Swapping side chains on a nanobody against a tetratricopeptide repeat protein

The target is a tetratricopeptide repeat protein from a Gammaproteobacteria bacterium, possibly a single domain of it: MDMLQSLLKLYDEGQDNVLLRFSLGNEYFKRERYDEAEHHLRAALAHDPEYSAAWKILGRTLADAGRPLEAVAVFERGIEVAEGRGDIQAAKEMRVFLKRARKAVEGGGAG

The starting nanobody, numbered sequentially along its chain, is: DVQLVESGGGLVQPGGSLRLSCAASESISNIFSLAWYRQGPGEQRELVAVIIIGDTTAYADSVKGRFTISRDNAKNMVYLLMSNLRPEDTAVYYCNRVNREPWGQGTQVTVSS

A model of the two together, with the target as the first chain:
Amino acid sequence: MDMLQSLLKLYDEGQDNVLLRFSLGNEYFKRERYDEAEHHLRAALAHDPEYSAAWKILGRTLADAGRPLEAVAVFERGIEVAEGRGDIQAAKEMRVFLKRARKAVEGGGAG
Amino acid sequence: DVQLVESGGGLVQPGGSLRLSCAASESISNIFSLAWYRQGPGEQRELVAVIIIGDTTAYADSVKGRFTISRDNAKNMVYLLMSNLRPEDTAVYYCNRVNREPWGQGTQVTVSS
Repeated sequence: MDMLQSLLKLYDEGQDNVLLRFSLGNEYFKRERYDEAEHHLRAALAHDPEYSAAWKILGRTLADAGRPLEAVAVFERGIEVAEGRGDIQAAKEMRVFLKRARKAVEGGGAG
Repeated sequence: DVQLVESGGGLVQPGGSLRLSCAASESISNIFSLAWYRQGPGEQRELVAVIIIGDTTAYADSVKGRFTISRDNAKNMVYLLMSNLRPEDTAVYYCNRVNREPWGQGTQVTVSS
């Protein structure tokens, strides 16, 4: 049974918590299924808005889906959350992704 | 289903200011992201400003420093304050839950001397 099927079975059985929603979102992200990833990652953040990893993967999902301006907002918020929690590594990683997303916004505006 | 109705457009001279309003049919406090888009004549609709839960904002480079998105959850309103307007800002402006059907009618902004 692959990872996604295992996670979906738990979800279909009625589990709904931050770890499960993040795991579903991350699995969909790895499979480039960005709409499904976004859905679950937003639900993870609804359960726990302090979950730094969910902010990071959501921002990456939006950026890879060709929505870099939204990704910029998500990364900026995620950095605030990570710094507020002392999660220095997560903040550093999101700053790298933030710079990349900002460049994509500039490239989309070239005209 | 949340309905979003834009208003506040009009004719304005270059350098002028205008505030667009977006009225929601129900609570926006739990909506993850709200945004303003614009579509000029013969152009594709482009995202110009976004606000997400926690009131973090981001702007397209073409409007950064001139436009401000905000929301008032108590009134179920989203705003776009536009200052130092330019002729290239001429467009129909749309408020949306970030690229979700259906789109509203929009509100026309025309910047002309």

All structures and binding effects here are model predictions, and experiments might show something different.

The first trial is F32L, in the nanobody's CDR1 loop, where the phenylalanine rests against target residues R42, W55, L58 and V74. Honestly, the F32L mutant looks like a large step backward in predicted binding. The model can no longer place the nanobody with confidence, so there are no new contacts to read. Leucine is also hydrophobic, but it probably cannot fill the space as a broad, flat ring does. The starting sequence remains the working design.

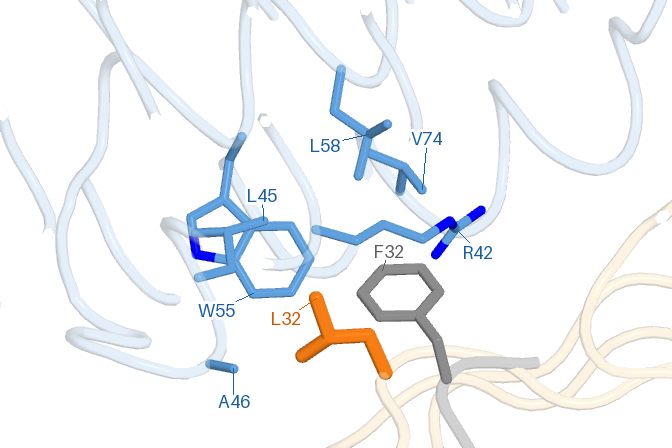
F32L is shown near target R42, W55, L58 and V74, with the old side chain gray, the new one orange and target residues blue. In every panel, a dashed line is a polar contact in that particular model; the discussion ignores those that don't recur across predictions.

Next comes T56Y+T57Y, in CDR2. T56 lies against the target's A73 and R77, while T57 only grazes A73 and E76. The pair appears highly detrimental to predicted binding, and no reliable pose emerges. Two large rings may crowd the target helix where small threonines fit, though we cannot tell which matters more. Both swaps are dropped.

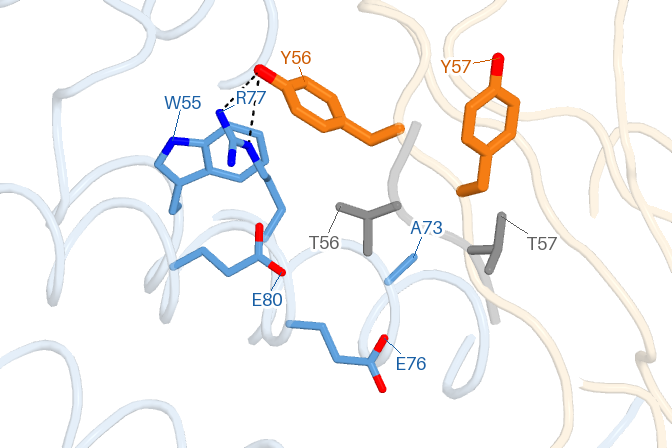
T56Y+T57Y is shown with target A73, E76, R77 and E80.

V50R+V98H replaces two valines: V50 in CDR2 touches target L69, and V98 in CDR3 touches target E70. The variant looks like a far worse binder than the working design in the prediction, and its placement is uncertain. A long, charged arginine is plausibly a poor partner for leucine, but the histidine could also contribute. The working design is unchanged.

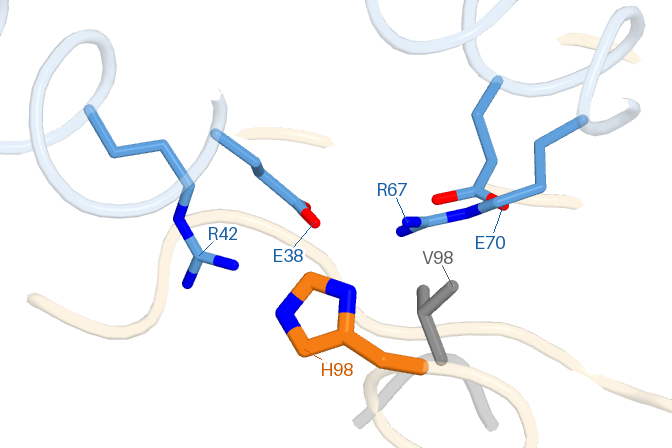
V98H is overlaid on the earlier design's pose, near target E38, R42, R67 and E70.

T56N changes just the threonine that meets target A73 and R77. This mutant looks like a large improvement in predicted binding. N56 keeps the contact with R77 and adds a hydrogen bond to target E80. Elsewhere, the nanobody's V50 picks up target E70, and its A58 loses target A73. Asparagine's amide reaches a little farther than threonine's hydroxyl, which likely lets it donate to the glutamate without adding much bulk. T56N enters the working design.

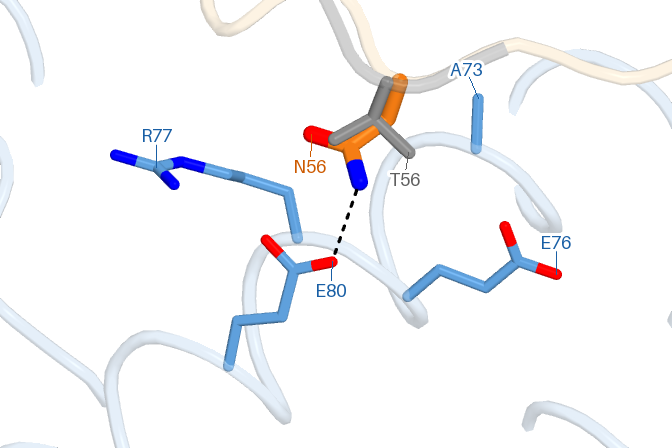
T56N is shown with target A73, E76, R77 and E80.

S33E+N56D alters a CDR1 serine with no steady target contact, along with the asparagine that touches target R77 and bonds to E80. The combination appears strongly detrimental to computed binding and yields no trustworthy pose. Aspartate has nearly the shape of asparagine, but it lacks the donor and would set a negative charge beside E80. That is a reasonable explanation, although S33E is not tested separately. Neither swap is kept.

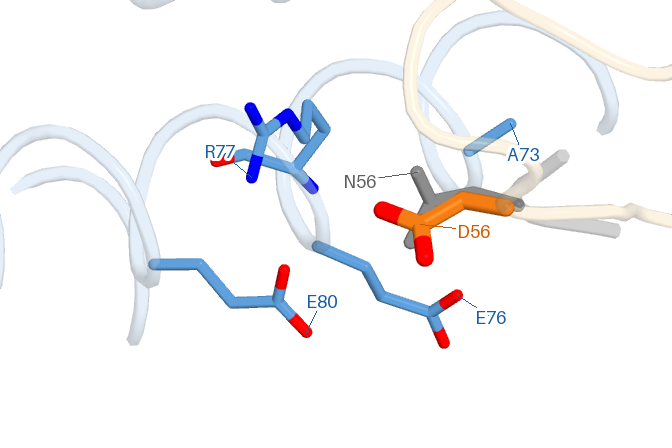
N56D is shown with target A73, E76, R77 and E80.

In Y59H+N99H, the CDR2 tyrosine only brushes target L69 and V105, and the CDR3 asparagine has no steady partner. The variant is predicted to be a better binder than the working design. H59 stays as peripheral as the tyrosine, whereas H99 now leans on target R67, and the nanobody's I52 gains target W55. A histidine ring can lie against an arginine side chain, so position 99 may supply the gain, but the trial does not separate the two swaps. Both are carried forward.

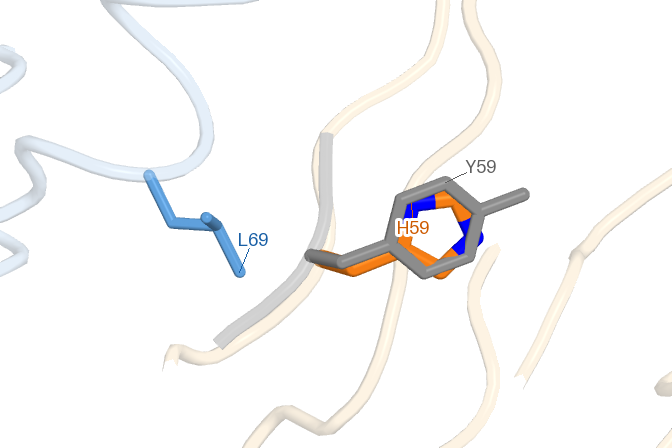
Y59H is shown beside target L69.

F32Q returns to the CDR1 phenylalanine, which in the working design contacts target R42, L45, W55 and L58. The mutant looks like a big step backward for modelled binding, with no dependable pose. A flexible, polar amide probably offers little to two leucines and a tryptophan, and burying it would cost its hydrogen bonds to water. F32 stays.

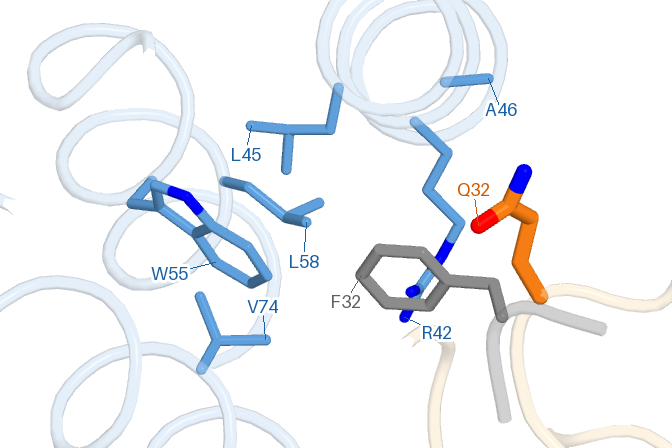
F32Q is shown with target R42, L45, W55 and L58.

F32H+N56W changes that same phenylalanine and the asparagine beside target R77 and E80. Together the swaps appear very detrimental to predicted binding, and the model cannot settle on a complex. Histidine keeps a ring at position 32, but a smaller and more polar one. Tryptophan at position 56 may be too bulky to reproduce the bond to E80. Either could account for the result, and both are discarded.

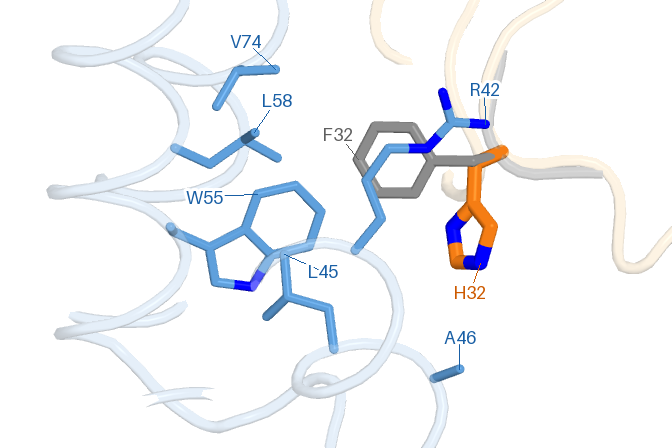
F32H is overlaid on the earlier design's pose, among target R42, L45, W55 and L58.

G54Y puts a ring on a CDR2 glycine that makes only slight contact with target R77. In the prediction, the variant looks like a worse binder than the working design. Y54 reaches target P49, W55 and R77, all reasonable neighbors for an aromatic side chain, so the contacts do not explain the decline. A larger contact area is no guarantee of a better design. The working design keeps its glycine.

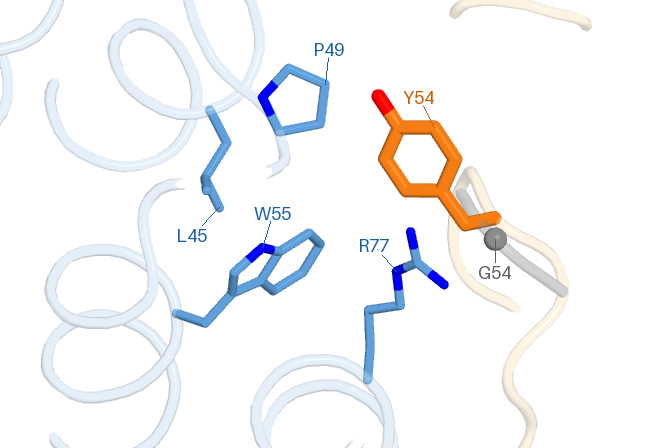
G54Y is shown with target P49, W55 and R77.

F32I+I53L pairs a swap of the phenylalanine against target R42, L45, W55 and L58 with one in CDR2, where I53 skims target W55 and R77. Honestly, this mutant looks like a major step backward in predicted binding. Its pose is unresolved. Isoleucine, like leucine, may be a poor stand-in for the flat ring, though I53L could share responsibility. Neither is adopted.

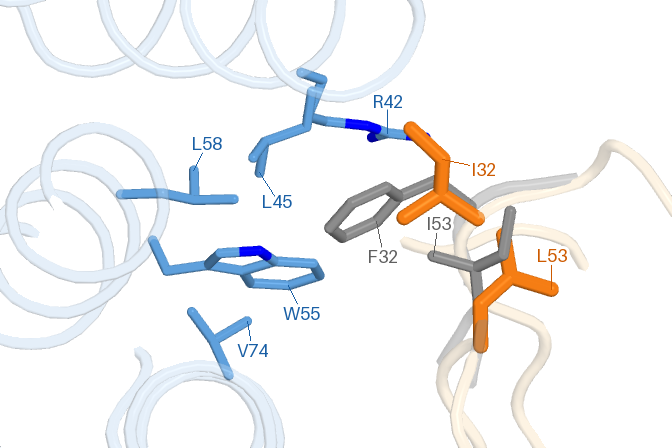
F32I+I53L is overlaid on the earlier design's pose, with target R42, L45, W55 and L58.

A58E+H59L+H99Q changes three residues. A58 in CDR2 sits against target L69 and V72, H59 grazes target L69 and V105, and H99 rests on target R67. The set appears highly detrimental to modelled binding and leaves no convincing pose. Glutamate would bring charge and length to a small hydrophobic contact, and glutamine would remove the ring beside R67, but their effects cannot be disentangled. The working design stands.

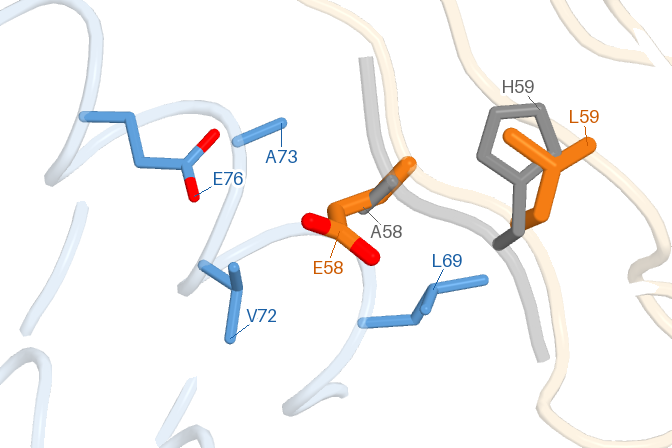
A58E+H59L is shown with target L69, V72 and A73.

H59V+V98N replaces the histidine at the fringe of target L69 and V105 and the valine against target E70. The variant looks like a better binder than the working design, according to the model. V59 is still marginal, N98 gives up E70 and only brushes target R42, and the nanobody's I52 loses target W55. These contacts offer no explanation for the gain. Both swaps join the working design.

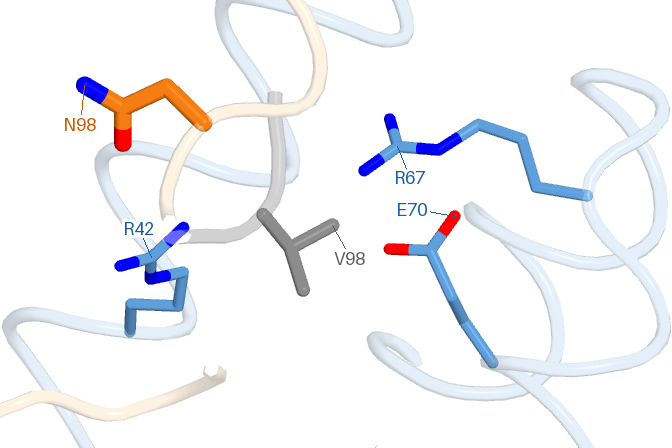
V98N is shown with target R42, R67 and E70.

F32M+A58I changes the phenylalanine, now touching target R42, L45, W55, L58 and V74, and the alanine against target L69 and V72. The mutant looks like a large step backward in computed binding, and the nanobody cannot be placed reliably. Both new residues are hydrophobic, which suggests that shape matters here: methionine lacks a rigid ring, and isoleucine may overfill the alanine's space. The pair is set aside.

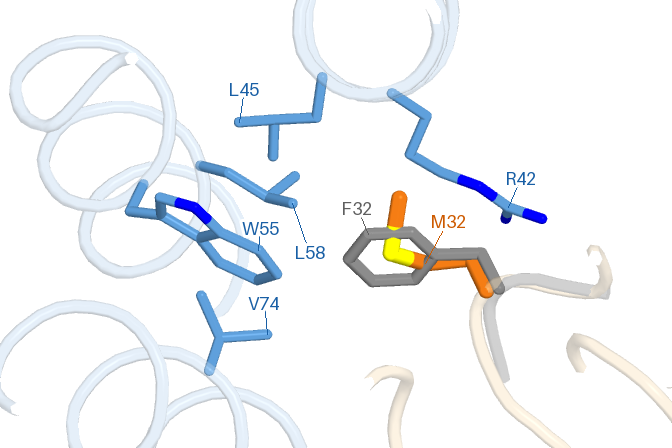
F32M is overlaid on the earlier design's pose, among target R42, L45, W55, L58 and V74.

I53L now comes alone, at the isoleucine that lightly touches target W55 and R77. It appears detrimental to predicted binding. Leucine makes the same faint contacts, and the nanobody's S33 even gains a hydrogen bond to target R42, so the contacts do not account for the loss. The milder drop hints that F32I drove much of the result for F32I+I53L, although the working design has changed since. I53 is retained.

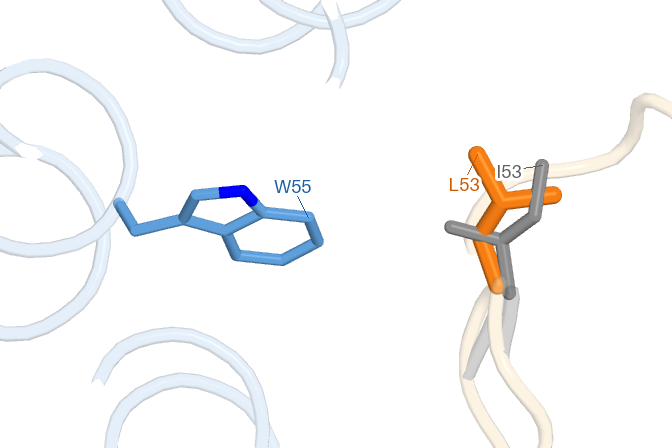
I53L is shown beside target W55.

N56T+A58G+V59Y touches three CDR2 positions: N56 meets target R77 and bonds to E80, A58 contacts target L69 and V72, and V59 skims target L69 and V105. The variant is predicted to be a far worse binder than the working design, and no credible pose is found. Restoring threonine reverses a swap that helped greatly on its own, and glycine strips the methyl group from position 58. Both may contribute, as may the returning tyrosine. None is carried forward.

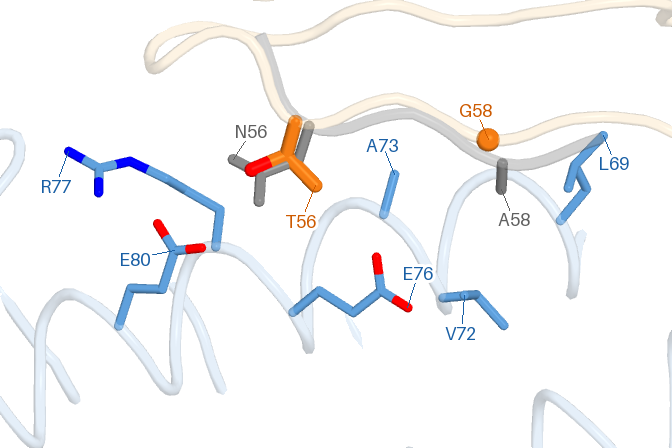
N56T+A58G is shown with target L69, V72, R77 and E80.

I52L+A58G changes the CDR2 isoleucine that lies across target A73, V74 and R77, plus the alanine against target L69 and V72. Honestly, the mutant looks like a big step backward in predicted binding, with its position on the target left uncertain. Leucine branches at a different carbon, and glycine both removes a contact and loosens the backbone, so either might spoil a close fit to the helix. The working design keeps I52 and A58.

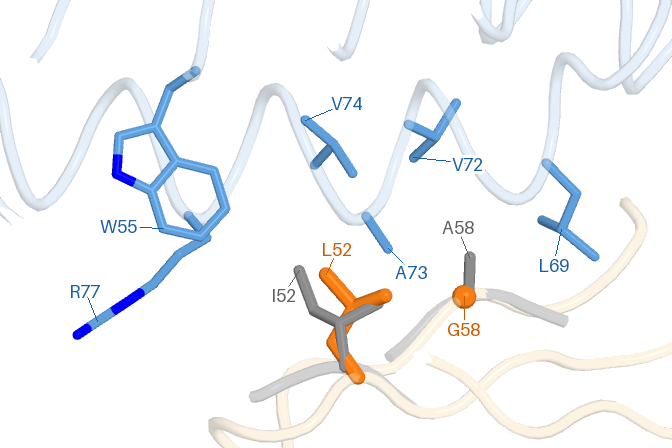
I52L+A58G is shown with target L69, V72, A73, V74 and R77.

G54Y+N98T+R100Y starts from three weak contacts: G54 with target R77, N98 with target R42, and R100, in CDR3, with target D35. The combination appears beneficial to predicted binding. Y54 again reaches target P49, W55 and R77, T98 touches and hydrogen-bonds to target E70, and Y100 has no steady partner. The nanobody's H99 also gains a hydrogen bond to target D35, and its I52 regains target W55.

Threonine combines valine's branched shape with a hydroxyl, which plausibly suits E70. Losing R100 may also help, since in the starting design it sits near the like-charged target R42. Because G54Y alone was unfavorable in an earlier background, either its value depends on context or the other swaps outweigh it. All three enter the working design.

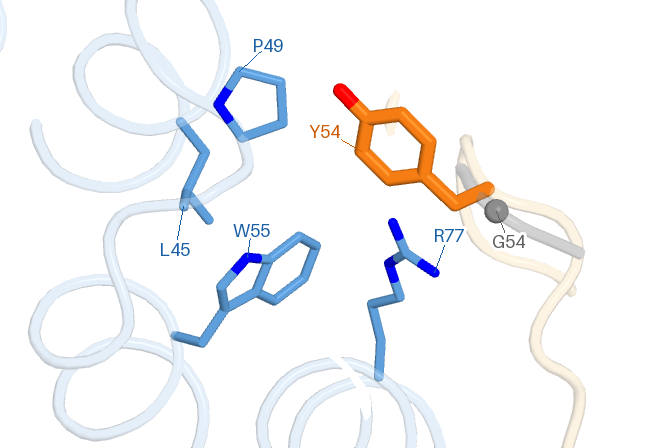
G54Y is shown with target L45, P49, W55 and R77.

Y54R+V59Y replaces the tyrosine against target P49, W55 and R77 and the valine that now grazes only target L69. In the model, this variant looks like a far worse binder than the working design. R54 keeps P49 and R77 but loses W55, and its positive charge sits close to that of R77. Y59 remains marginal, while the nanobody's I52 loses target R77 and its A58 gains target A73. Charge repulsion is a likely cause, though V59Y is not ruled out. Neither swap is kept.

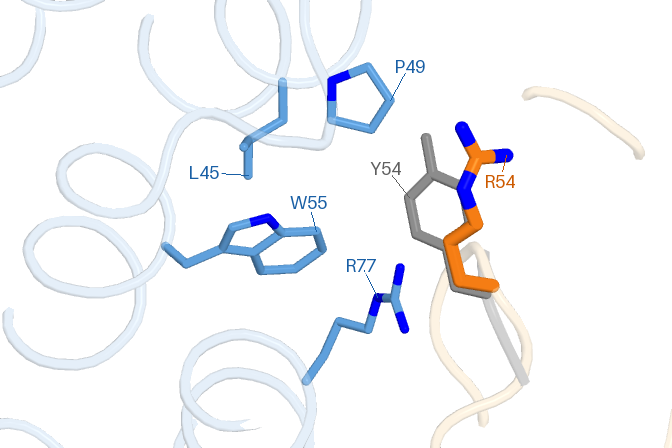
Y54R is shown with target P49, W55 and R77.

The best design overall carries G54Y+T56N+Y59V+V98T+N99H+R100Y relative to the start. It has a confidently modelled interface and is predicted to bind far better than the starting nanobody.

Its sequence is: DVQLVESGGGLVQPGGSLRLSCAASESISNIFSLAWYRQGPGEQRELVAVIIIYDNTAVADSVKGRFTISRDNAKNMVYLLMSNLRPEDTAVYYCNRTHYEPWGQGTQVTVSS

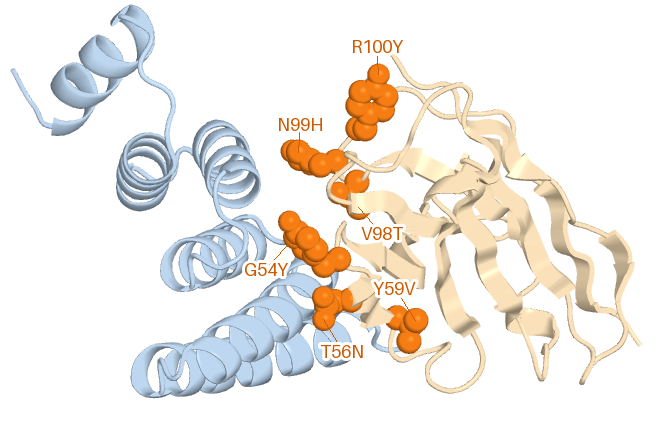
The final complex is shown with the target pale blue, the nanobody pale orange and the side chains that differ from the start as orange spheres.

The predictions favor a binder with phenylalanine at position 32, set among target R42, L45, W55, L58 and V74. Leucine and glutamine each fare much worse there, as does every combination that replaces the ring. The nanobody's L47, V50, I52 and A58 cover the target's largely hydrophobic stretch from L69 to V74. The predictions favor leaving V50, I52 and A58 as they are, though these are only varied alongside other swaps, and L47 is never varied. Isoleucine is preferred to leucine at position 53.

Around those contacts, the predictions favor modestly sized polar side chains facing the target's acidic residues. The clearest case is the nanobody's N56, bonding to target E80. Its T98 at target E70 and H99 at target D35 and R67 fit the same idea, with support only from combined swaps. The nanobody's Y54 is accommodated by target P49, W55 and R77 without a demonstrated benefit of its own, and positions 59 and 100 make little direct contact.

The modelled results argue against bulky rings or a negative charge at binder position 56, against charged residues at the hydrophobic positions 50 and 58, and against a positive charge at position 54 beside target R77, with the caveat that each was tried together with another swap.